User: The target is DNA-3-methyladenine glycosylase I from unclassified Mesorhizobium, with this sequence: MTLEEYLGYRQRVVELDPDAMKKVETKSPPIDATDFALKVSYVILNSGMRWTVAQDIWSRMKPSLIETGEVGDTFGHPGKKKSINQVMTNRTDYFDGFRSVWQIGSDAVIEFCETLPHVGGITKYHLAKNLGVDVAKPDVLLERVAARSGETVQELCSRLSNRSGDSVSKVDYVIWKACQQGWWGA
The starting binder, a 68-residue minibinder, is: QDDDDFDNEFFEERIKANFKEYYKKKNGKITKDELREFLKLLYGDDDFEDEDDFDDEFFEAWLEYYLR

In silico complex, binder last:
Amino acid sequence: MTLEEYLGYRQRVVELDPDAMKKVETKSPPIDATDFALKVSYVILNSGMRWTVAQDIWSRMKPSLIETGEVGDTFGHPGKKKSINQVMTNRTDYFDGFRSVWQIGSDAVIEFCETLPHVGGITKYHLAKNLGVDVAKPDVLLERVAARSGETVQELCSRLSNRSGDSVSKVDYVIWKACQQGWWGA
Amino acid sequence: QDDDDFDNEFFEERIKANFKEYYKKKNGKITKDELREFLKLLYGDDDFEDEDDFDDEFFEAWLEYYLR
């Protein structure tokens, strides 16, 4: 994908949803160990689950985590409860680890996320983004676009980010939207 | 909260699109074990290790929802 093609797709994205580029802005990093642990806990809860179902459970679980530090009886999945309780119990050590890798860079944060309980090959990117990393999420759609120019998804998105002035997160969204809408490859 | 809702919806729509491509690559025929391996790649091995977490009801509900 050339810069000219990307900018054309960006214009079409803005025409569909004028607020889209604002909504994909890079998030703020967690302010403390509890905030970090809550962001991780939500990603664990949401794993393999519809986001609206996860939000309903989260509305009860989040207060329990804040007040008691534990899942308690707000959710019944044994493996996820164990992992969320582990993250909460050890939140200071995990947050210290996060702050260390944050100083190294984006790839180090992503690899750190994958070491956390119930965080895997795709959810590490979702978690890293929720933790404030400016990252592209590799997937089959973006891999096809990147392969046309002999690039990885990261190389494609970094190149277009540098040339357009858009964040990597914005570039990732625009390219994905162009694929979803069938604009790319037409 | 509105930003979280957008990101969560976007992530889920991205999962749907990737699954539809995987399902198409399998010629509209996917085994329970193949879906299990797909989900492990997305969410990590811990979520889908036990047969109790991944029964026929879960498999059918997944297909029904994510192929719409």
All structures and outcomes here are computed, not measured, so experiments might show different effects on binding. Take D7T + E12L + L42Y first, with D7 and E12 on the binder's helix 1 and L42 on helix 2. How does this variant compare with the parent sequence?

Expert: It is predicted to weaken binding greatly, so the parent sequence stays as it is. In the parent, the binder's D7 forms a salt bridge with the target's K27, E12 hydrogen-bonds to the backbone of W51, and L42 packs on I122 while its backbone pairs with I122 and T123. The model finds no reliable placement for the three new side chains. One likely factor is charge: T7 cannot replace the salt bridge to K27. The three edits come together, so their shares can't be separated.

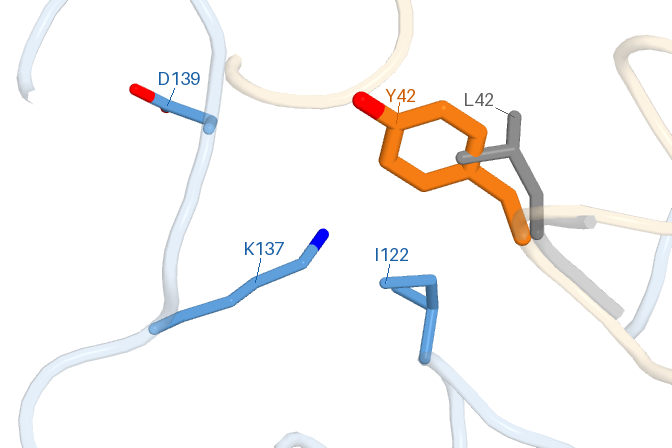
Close-up of L42Y, with the old side chain in gray, the new one in orange and the target's I122, K137 and D139 in blue. Each close-up shows one of several predicted models, with close polar atoms joined by dashes; the text counts only contacts that most of the models share.

User: What about E9D + E13L on helix 1, L41S on helix 2 and D53H in a loop?

Expert: This variant is less likely to bind, by the model, and is not carried forward. The binder's E9 packs on the target's W51 and E13 on W176, while L41 only grazes G121 and I122, and D53 lightly touches H77. None of the replacements settles into a trustworthy position. E9D keeps the charge but shortens the side chain, which may reduce its reach to W51. The other three edits could matter as much.

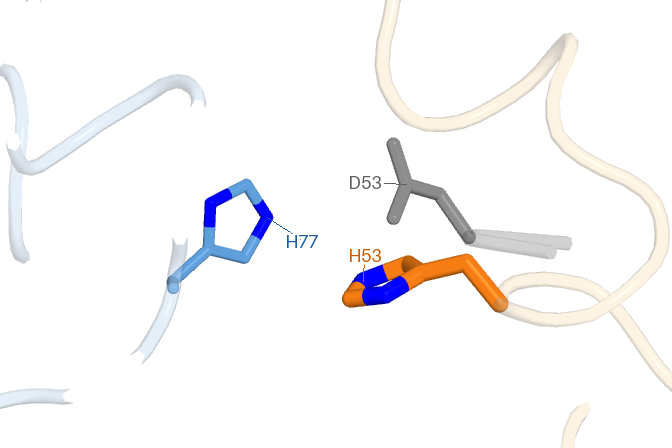
Close-up of D53H beside the target's H77.

User: Now a single edit, N8Q. It adds length to a helix 1 side chain but keeps the amide. Does that help?

Expert: No, the model predicts a large loss of binding, and N8 stays. In the parent sequence, the binder's N8 hydrogen-bonds to the target's Y42 and packs on Y42 and W51. Q8 has no dependable modelled position here. The extra length may disturb a close fit, though without a clear pose that is only an inference.

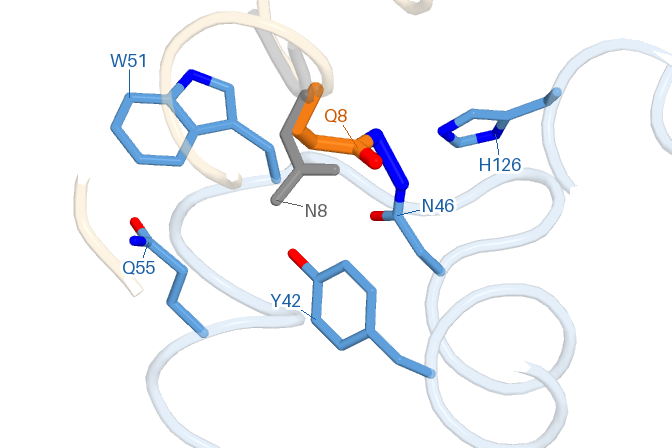
Close-up of N8Q, with the target's Y42, N46, W51, Q55 and H126.

User: Next, three larger aromatic side chains on helix 1: F6W + D7Y + E12W.

Expert: Together they are predicted to weaken binding, so the parent sequence is unchanged. The binder's F6 packs on the target's K23, V24 and Y173, a pocket edge that already has an aromatic partner. D7 and E12 supply the salt bridge to K27 and the hydrogen bond to the backbone of W51. The new side chains are not placed with any certainty. Y7 has no negative charge to offer K27, which probably counts against it; the result doesn't say whether W6 or W12 is harmful by itself.

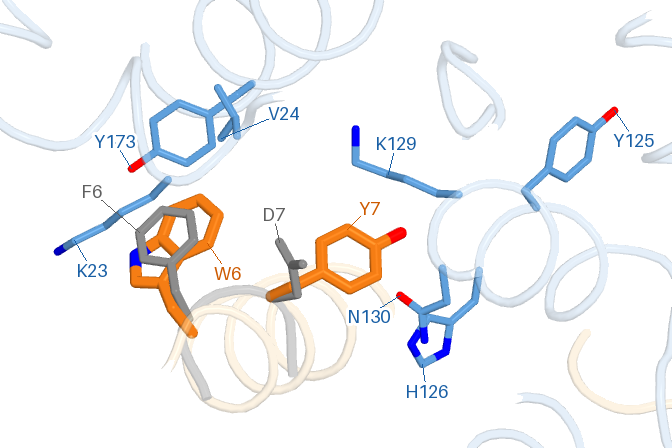
Close-up of F6W and D7Y near the target's K23, V24, Y125, H126, K129, N130 and Y173.

User: And D5Y + E12D + E21Q, all on helix 1?

Expert: Binding is predicted to weaken greatly, and none of these edits is kept. The binder's D5 packs on the target's W51, E12 hydrogen-bonds to that residue's backbone, and E21 packs on V140 and forms a salt bridge with R144. The model gives no clear pose for the replacements. Q21 is neutral, so it can't keep the salt bridge to R144, a plausible part of the loss. Y5 and D12 may contribute too.

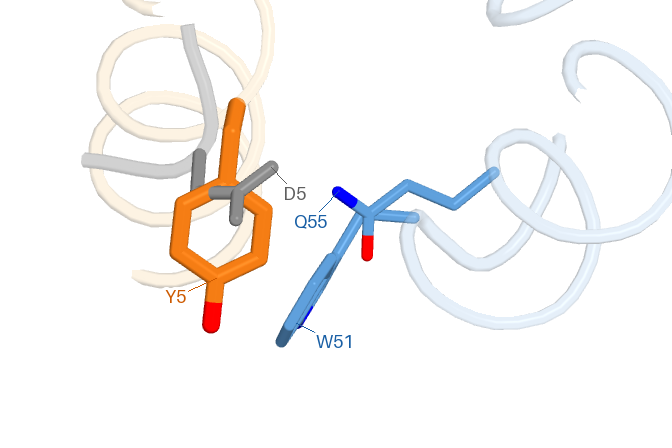
Close-up of D5Y near the target's W51 and Q55.

User: How about D5H + E9D + R14Y + N18T, again along helix 1?

Expert: By the model, this variant is less likely to bind, and the parent sequence stands. The largest change in contacts is at R14, whose side chain reaches the target's K137 backbone and forms salt bridges with D139 and D172. N18 also hydrogen-bonds to D139 and to the backbone of V140. No firm position emerges for the new residues. Y14 lacks the positive charge that pairs with the two aspartates, which probably hurts, but four edits change at once.

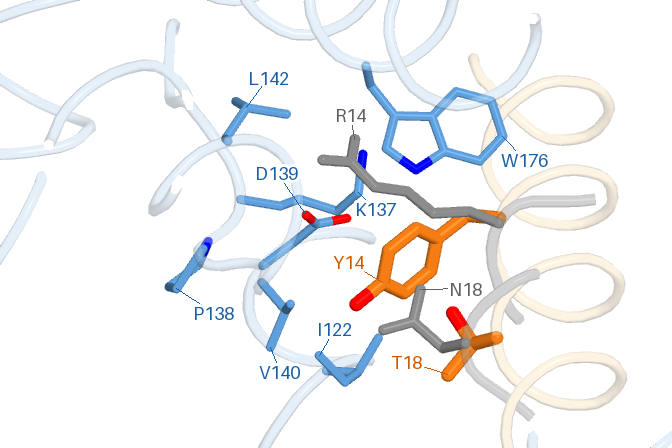
Close-up of R14Y and N18T, with the target's I122, K137, P138, D139, V140, L142 and W176.

User: Try the start of helix 1: D3R + D5V + D7N + N8M.

Expert: The prediction is weaker binding, so these edits are dropped. The binder's D3 has no steady contact with the target, but D5 packs on W51, D7 pairs with K27, and N8 hydrogen-bonds to Y42. The model is unsure where all four new side chains go. The group removes three negative charges and adds a positive one close to lysines in the target, which is likely unfavorable. The group doesn't show which edit costs most.

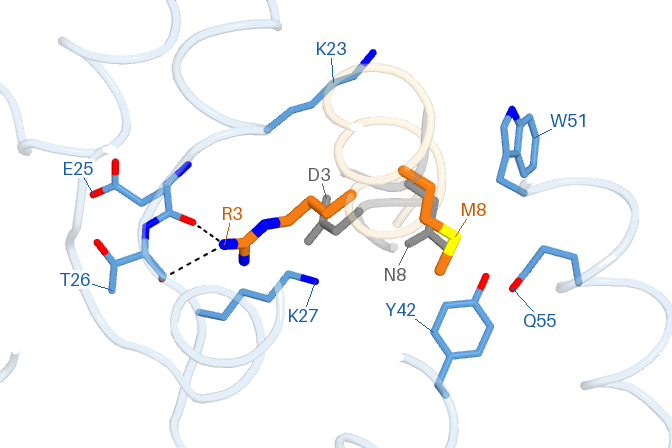
Close-up of N8M and D3R near the target's K23, E25, T26, K27, Y42, W51 and Q55.

User: G44Y is a single edit in the loop after helix 2. What does a large aromatic do there?

Expert: It is predicted to weaken binding, and G44 remains. The binder's glycine only brushes the target's G120, and the tyrosine has no well-defined pose. Since this edit is alone, the loss belongs to it. Bulk is the likely problem, as glycine has no side chain and tyrosine has a large one.

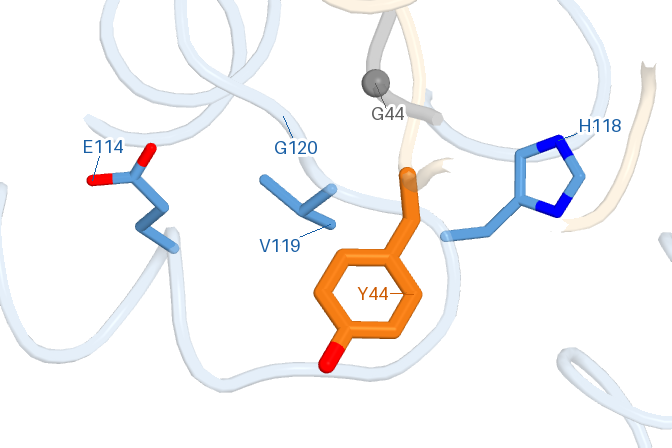
Close-up of G44Y by the target's E114, H118, V119 and G120.

User: K20Q, also alone, replaces a charged helix 1 residue with a neutral one. What happens?

Expert: This variant is more likely to bind, by the model, and Q20 becomes part of the parent sequence. Neither K20 nor Q20 makes a steady contact with the target, so the contacts do not explain the gain.

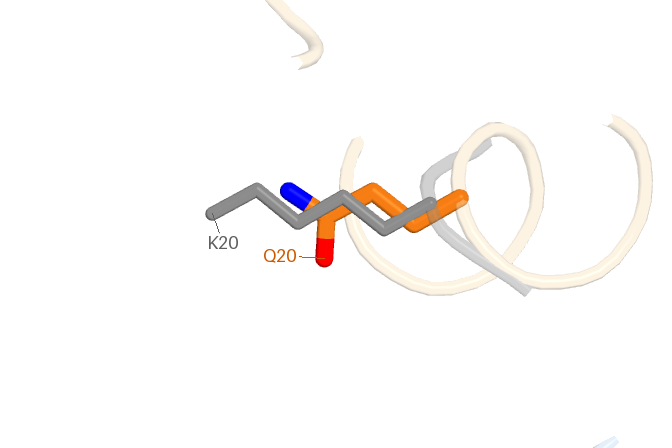
Close-up of K20Q, where no target residue is near enough to be drawn.

User: With Q20 in the parent sequence, does N8Q fare any differently?

Expert: It is still predicted to weaken binding, though not as severely as before, and N8 is retained. This time the pose is readable. Q8 gives up the hydrogen bond to the target's Y42, packs on N46 and W51, and hydrogen-bonds to H126. Nearby, the binder's D4 gains a salt bridge with K39 and D5 a hydrogen bond to Y42. These gains make the weaker result hard to explain from contacts alone.

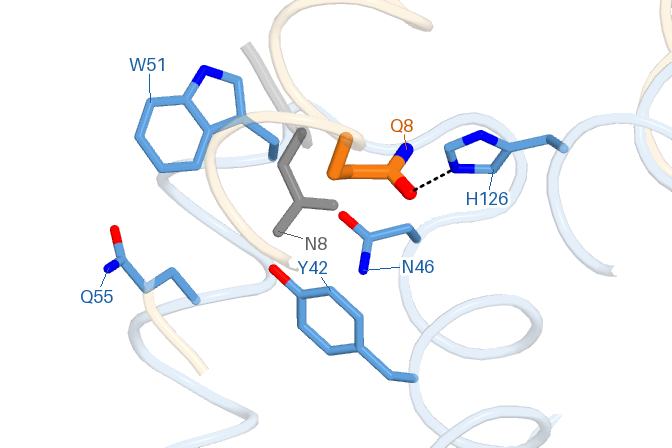
Close-up of N8Q in the new parent, with the target's Y42, N46, W51, Q55 and H126.

User: What does L42I do on helix 2?

Expert: It is predicted to strengthen binding, so I42 joins Q20 in the parent sequence. The binder's residue 42 keeps its packing on the target's I122 and its backbone hydrogen bonds with I122 and T123. The only listed change is elsewhere: E13 loses a hydrogen bond to Q180. The contacts therefore don't account for the improvement, but they do show that isoleucine fits here.

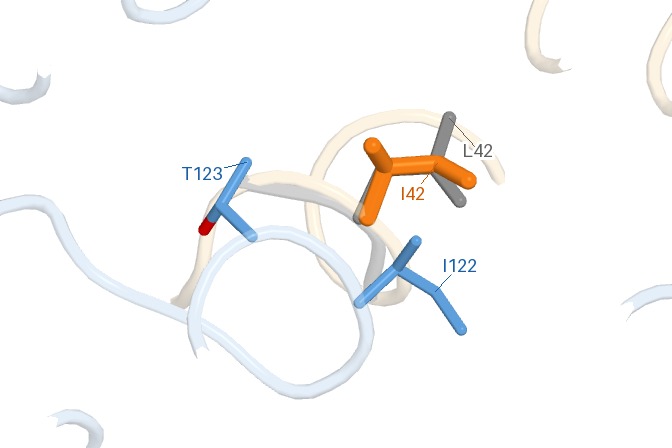
Close-up of L42I against the target's I122 and T123.

User: Now D7E + N8Q + A17V, all on helix 1. Do they work together?

Expert: Yes, the variant is predicted to bind more strongly, and all three edits are carried forward. E7 still packs on the target's K27 but now forms salt bridges with K129 and K137. Q8 again reaches H126 and packs on N46 and W51. V17 packs on L141, which A17 barely met. A longer acid that reaches two lysines is a reasonable explanation for part of the gain. N8Q loses when tested alone, so the improvement can't be credited to it.

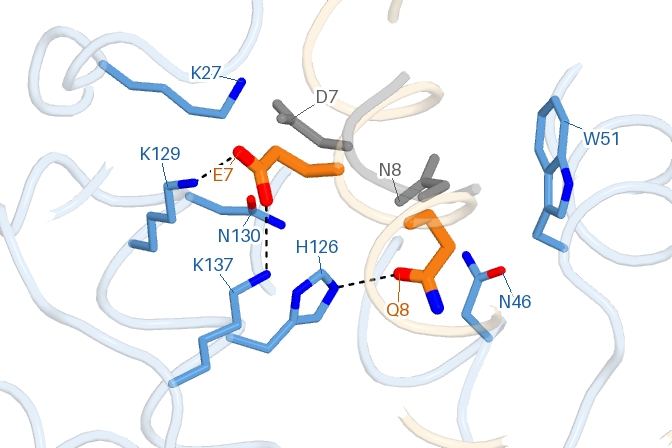
Close-up of D7E and N8Q, with the target's K27, N46, W51, H126, K129, N130 and K137.

User: Next is E12W on helix 1 with Y43L on helix 2 and F58H on helix 3.

Expert: The model predicts much weaker binding, and the parent sequence is kept. W12 moves its hydrogen bond from the target's W51 backbone to that of M49 and packs on M49 and R50. L43 packs only on S47, whereas Y43 also covers G48 and T123 and pairs through its backbone with G120. H58 has no steady contact. The smaller, non-aromatic L43 probably covers less surface, but the loss belongs to the group.

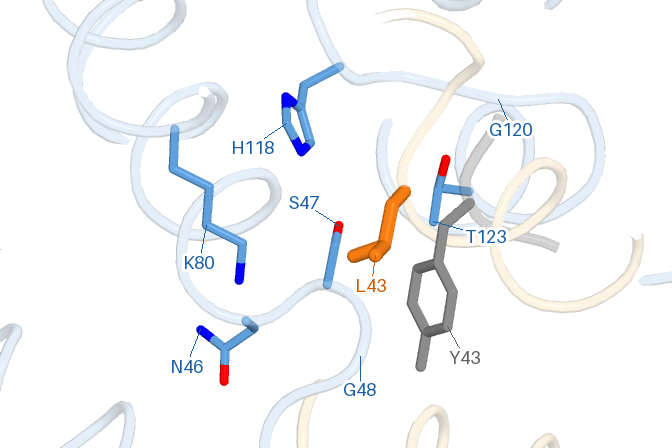
Close-up of Y43L, with the target's N46, S47, G48, K80, H118, G120 and T123.

User: Then E7N + Q8T + R14H on helix 1?

Expert: Binding is predicted to drop sharply, so E7, Q8 and R14 stay. N7 hydrogen-bonds to the target's N130 but loses the salt bridges with K129 and K137. T8 keeps a hydrogen bond to H126. H14 hydrogen-bonds to D139 and the P138 backbone, yet the salt bridges with D139 and D172 are gone. Losing charge pairs at both 7 and 14 is the likeliest reason, though the edits aren't separated.

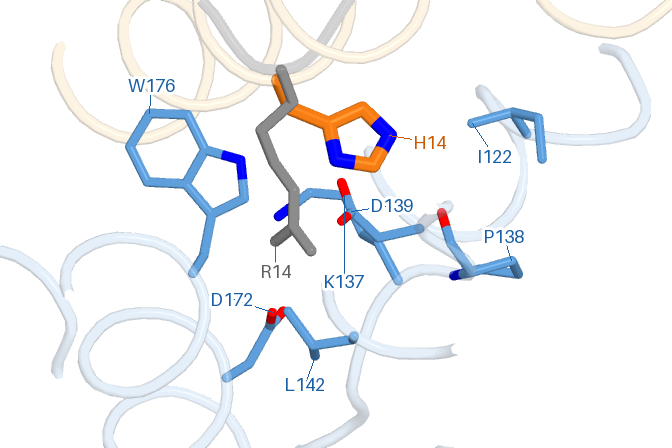
Close-up of R14H near the target's I122, K137, P138, D139, L142, D172 and W176.

User: What about E9Q + N18Y on helix 1 with G44F + F48L in the loop?

Expert: This variant is much less likely to bind, by the model, and nothing is carried over. The binder's E9 packs on the target's W51, and N18 packs on D139 and V140 while hydrogen-bonding to the V140 backbone. G44 and F48 only graze G120 and G48. The new side chains have no settled placement. F44 puts bulk where G44Y alone already loses, so size there may be part of the problem.

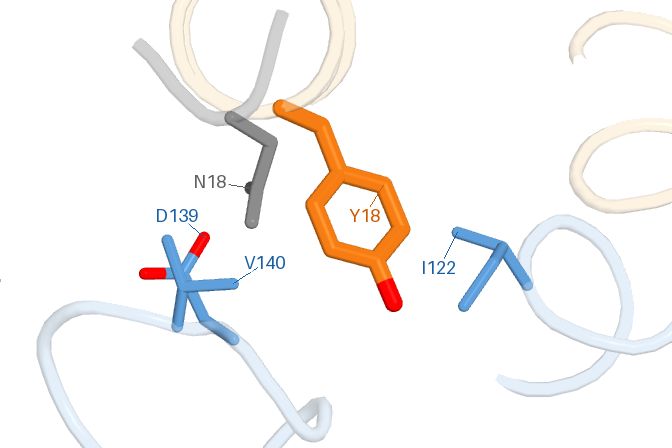
Close-up of N18Y by the target's I122, D139 and V140.

User: Consider F11Y + I42W + D46S, across helix 1, helix 2 and the following loop.

Expert: It is predicted to weaken binding, leaving the parent sequence unchanged. Y11 gains hydrogen bonds to the target's T123 but no longer packs on I122. W42 still packs on I122 but loses backbone pairing with it. S46 loses the hydrogen bond to the H118 backbone and hardly meets that residue. The shorter S46 may simply reach less far, but the three effects are mixed.

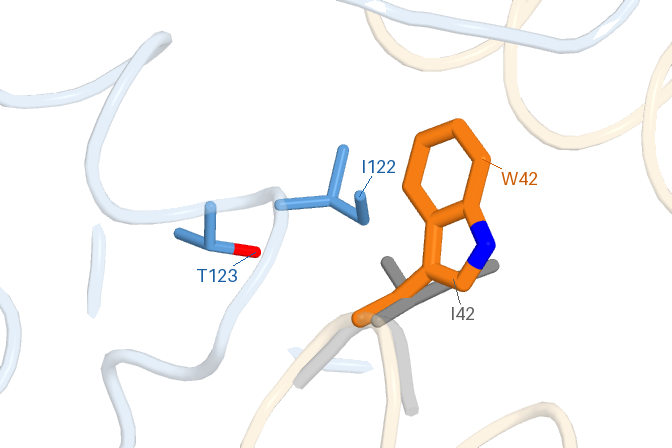
Close-up of I42W against the target's I122 and T123.

User: And L41N + D47L + F58Y + Y65D, spread over helix 2, the loop and helix 3?

Expert: The model predicts stronger binding, and all four edits enter the parent sequence. N41 grazes the target's G121 and I122 just as L41 does. L47 trades hydrogen bonds to S47 and H118 for packing on S47. Y58 hydrogen-bonds to the G48 backbone, and D65 forms a salt bridge with R50 where Y65 only packs. The new opposite-charge pair at R50 is a plausible contributor, but the gain belongs to the set.

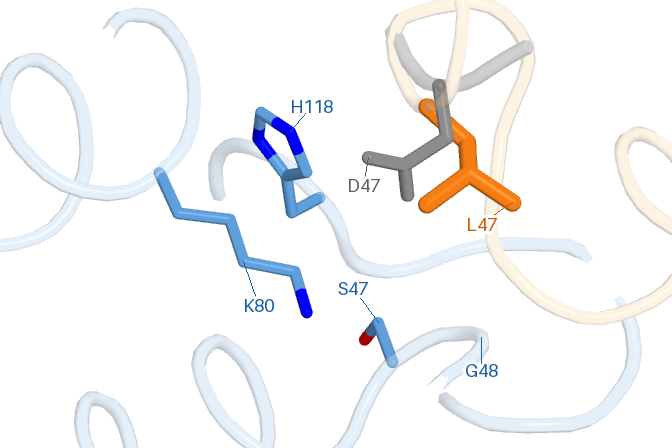
Close-up of D47L near the target's S47, G48, K80 and H118.

User: Which sequence is the overall best, and how far is it from the start?

Expert: It is this latest parent sequence, carrying D7E + N8Q + A17V + K20Q + L41N + L42I + D47L + F58Y + Y65D. It is predicted to bind much more strongly than the starting design: QDDDDFEQEFFEERIKVNFQEYYKKKNGKITKDELREFLKNIYGDDLFEDEDDFDDEYFEAWLEDYLR

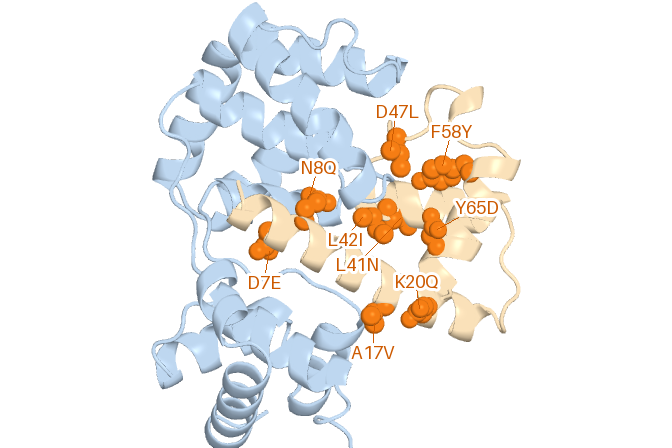
The whole final complex, with the target in pale blue, the binder in pale orange and the side chains that differ from the start as orange spheres.

User: So what does this target want from a binder?

Expert: The predictions favor a helix 1 with charges matched to the target. Position 7 needs an acid, preferably glutamate, facing K27, K129 and K137; T, Y and N all appear in losing variants. Position 14 favors arginine for D139 and D172, and position 21 favors glutamate for R144, though the alternatives there were tried only in groups.

Around W51, keep D5, E9 and E12; every replacement tried sits in a losing group. Keep aromatic F6, F10 and F11 against the surfaces around V24, W176 and I122, though F10 is untested. Position 8 depends on context: Q8 loses alone but is accepted alongside E7 and V17.

On helix 2, a branched aliphatic I42 suits I122, while Y and W fall in losing groups. Y43 looks worth keeping, and G44 should stay small. On helix 3, Y58 and D65 offer polar and acidic partners for G48 and R50, with their separate value unproven. Above all, avoid neutralizing the charged positions or adding bulk at G44, and don't expect contacts to explain everything: K20Q helps without touching the target.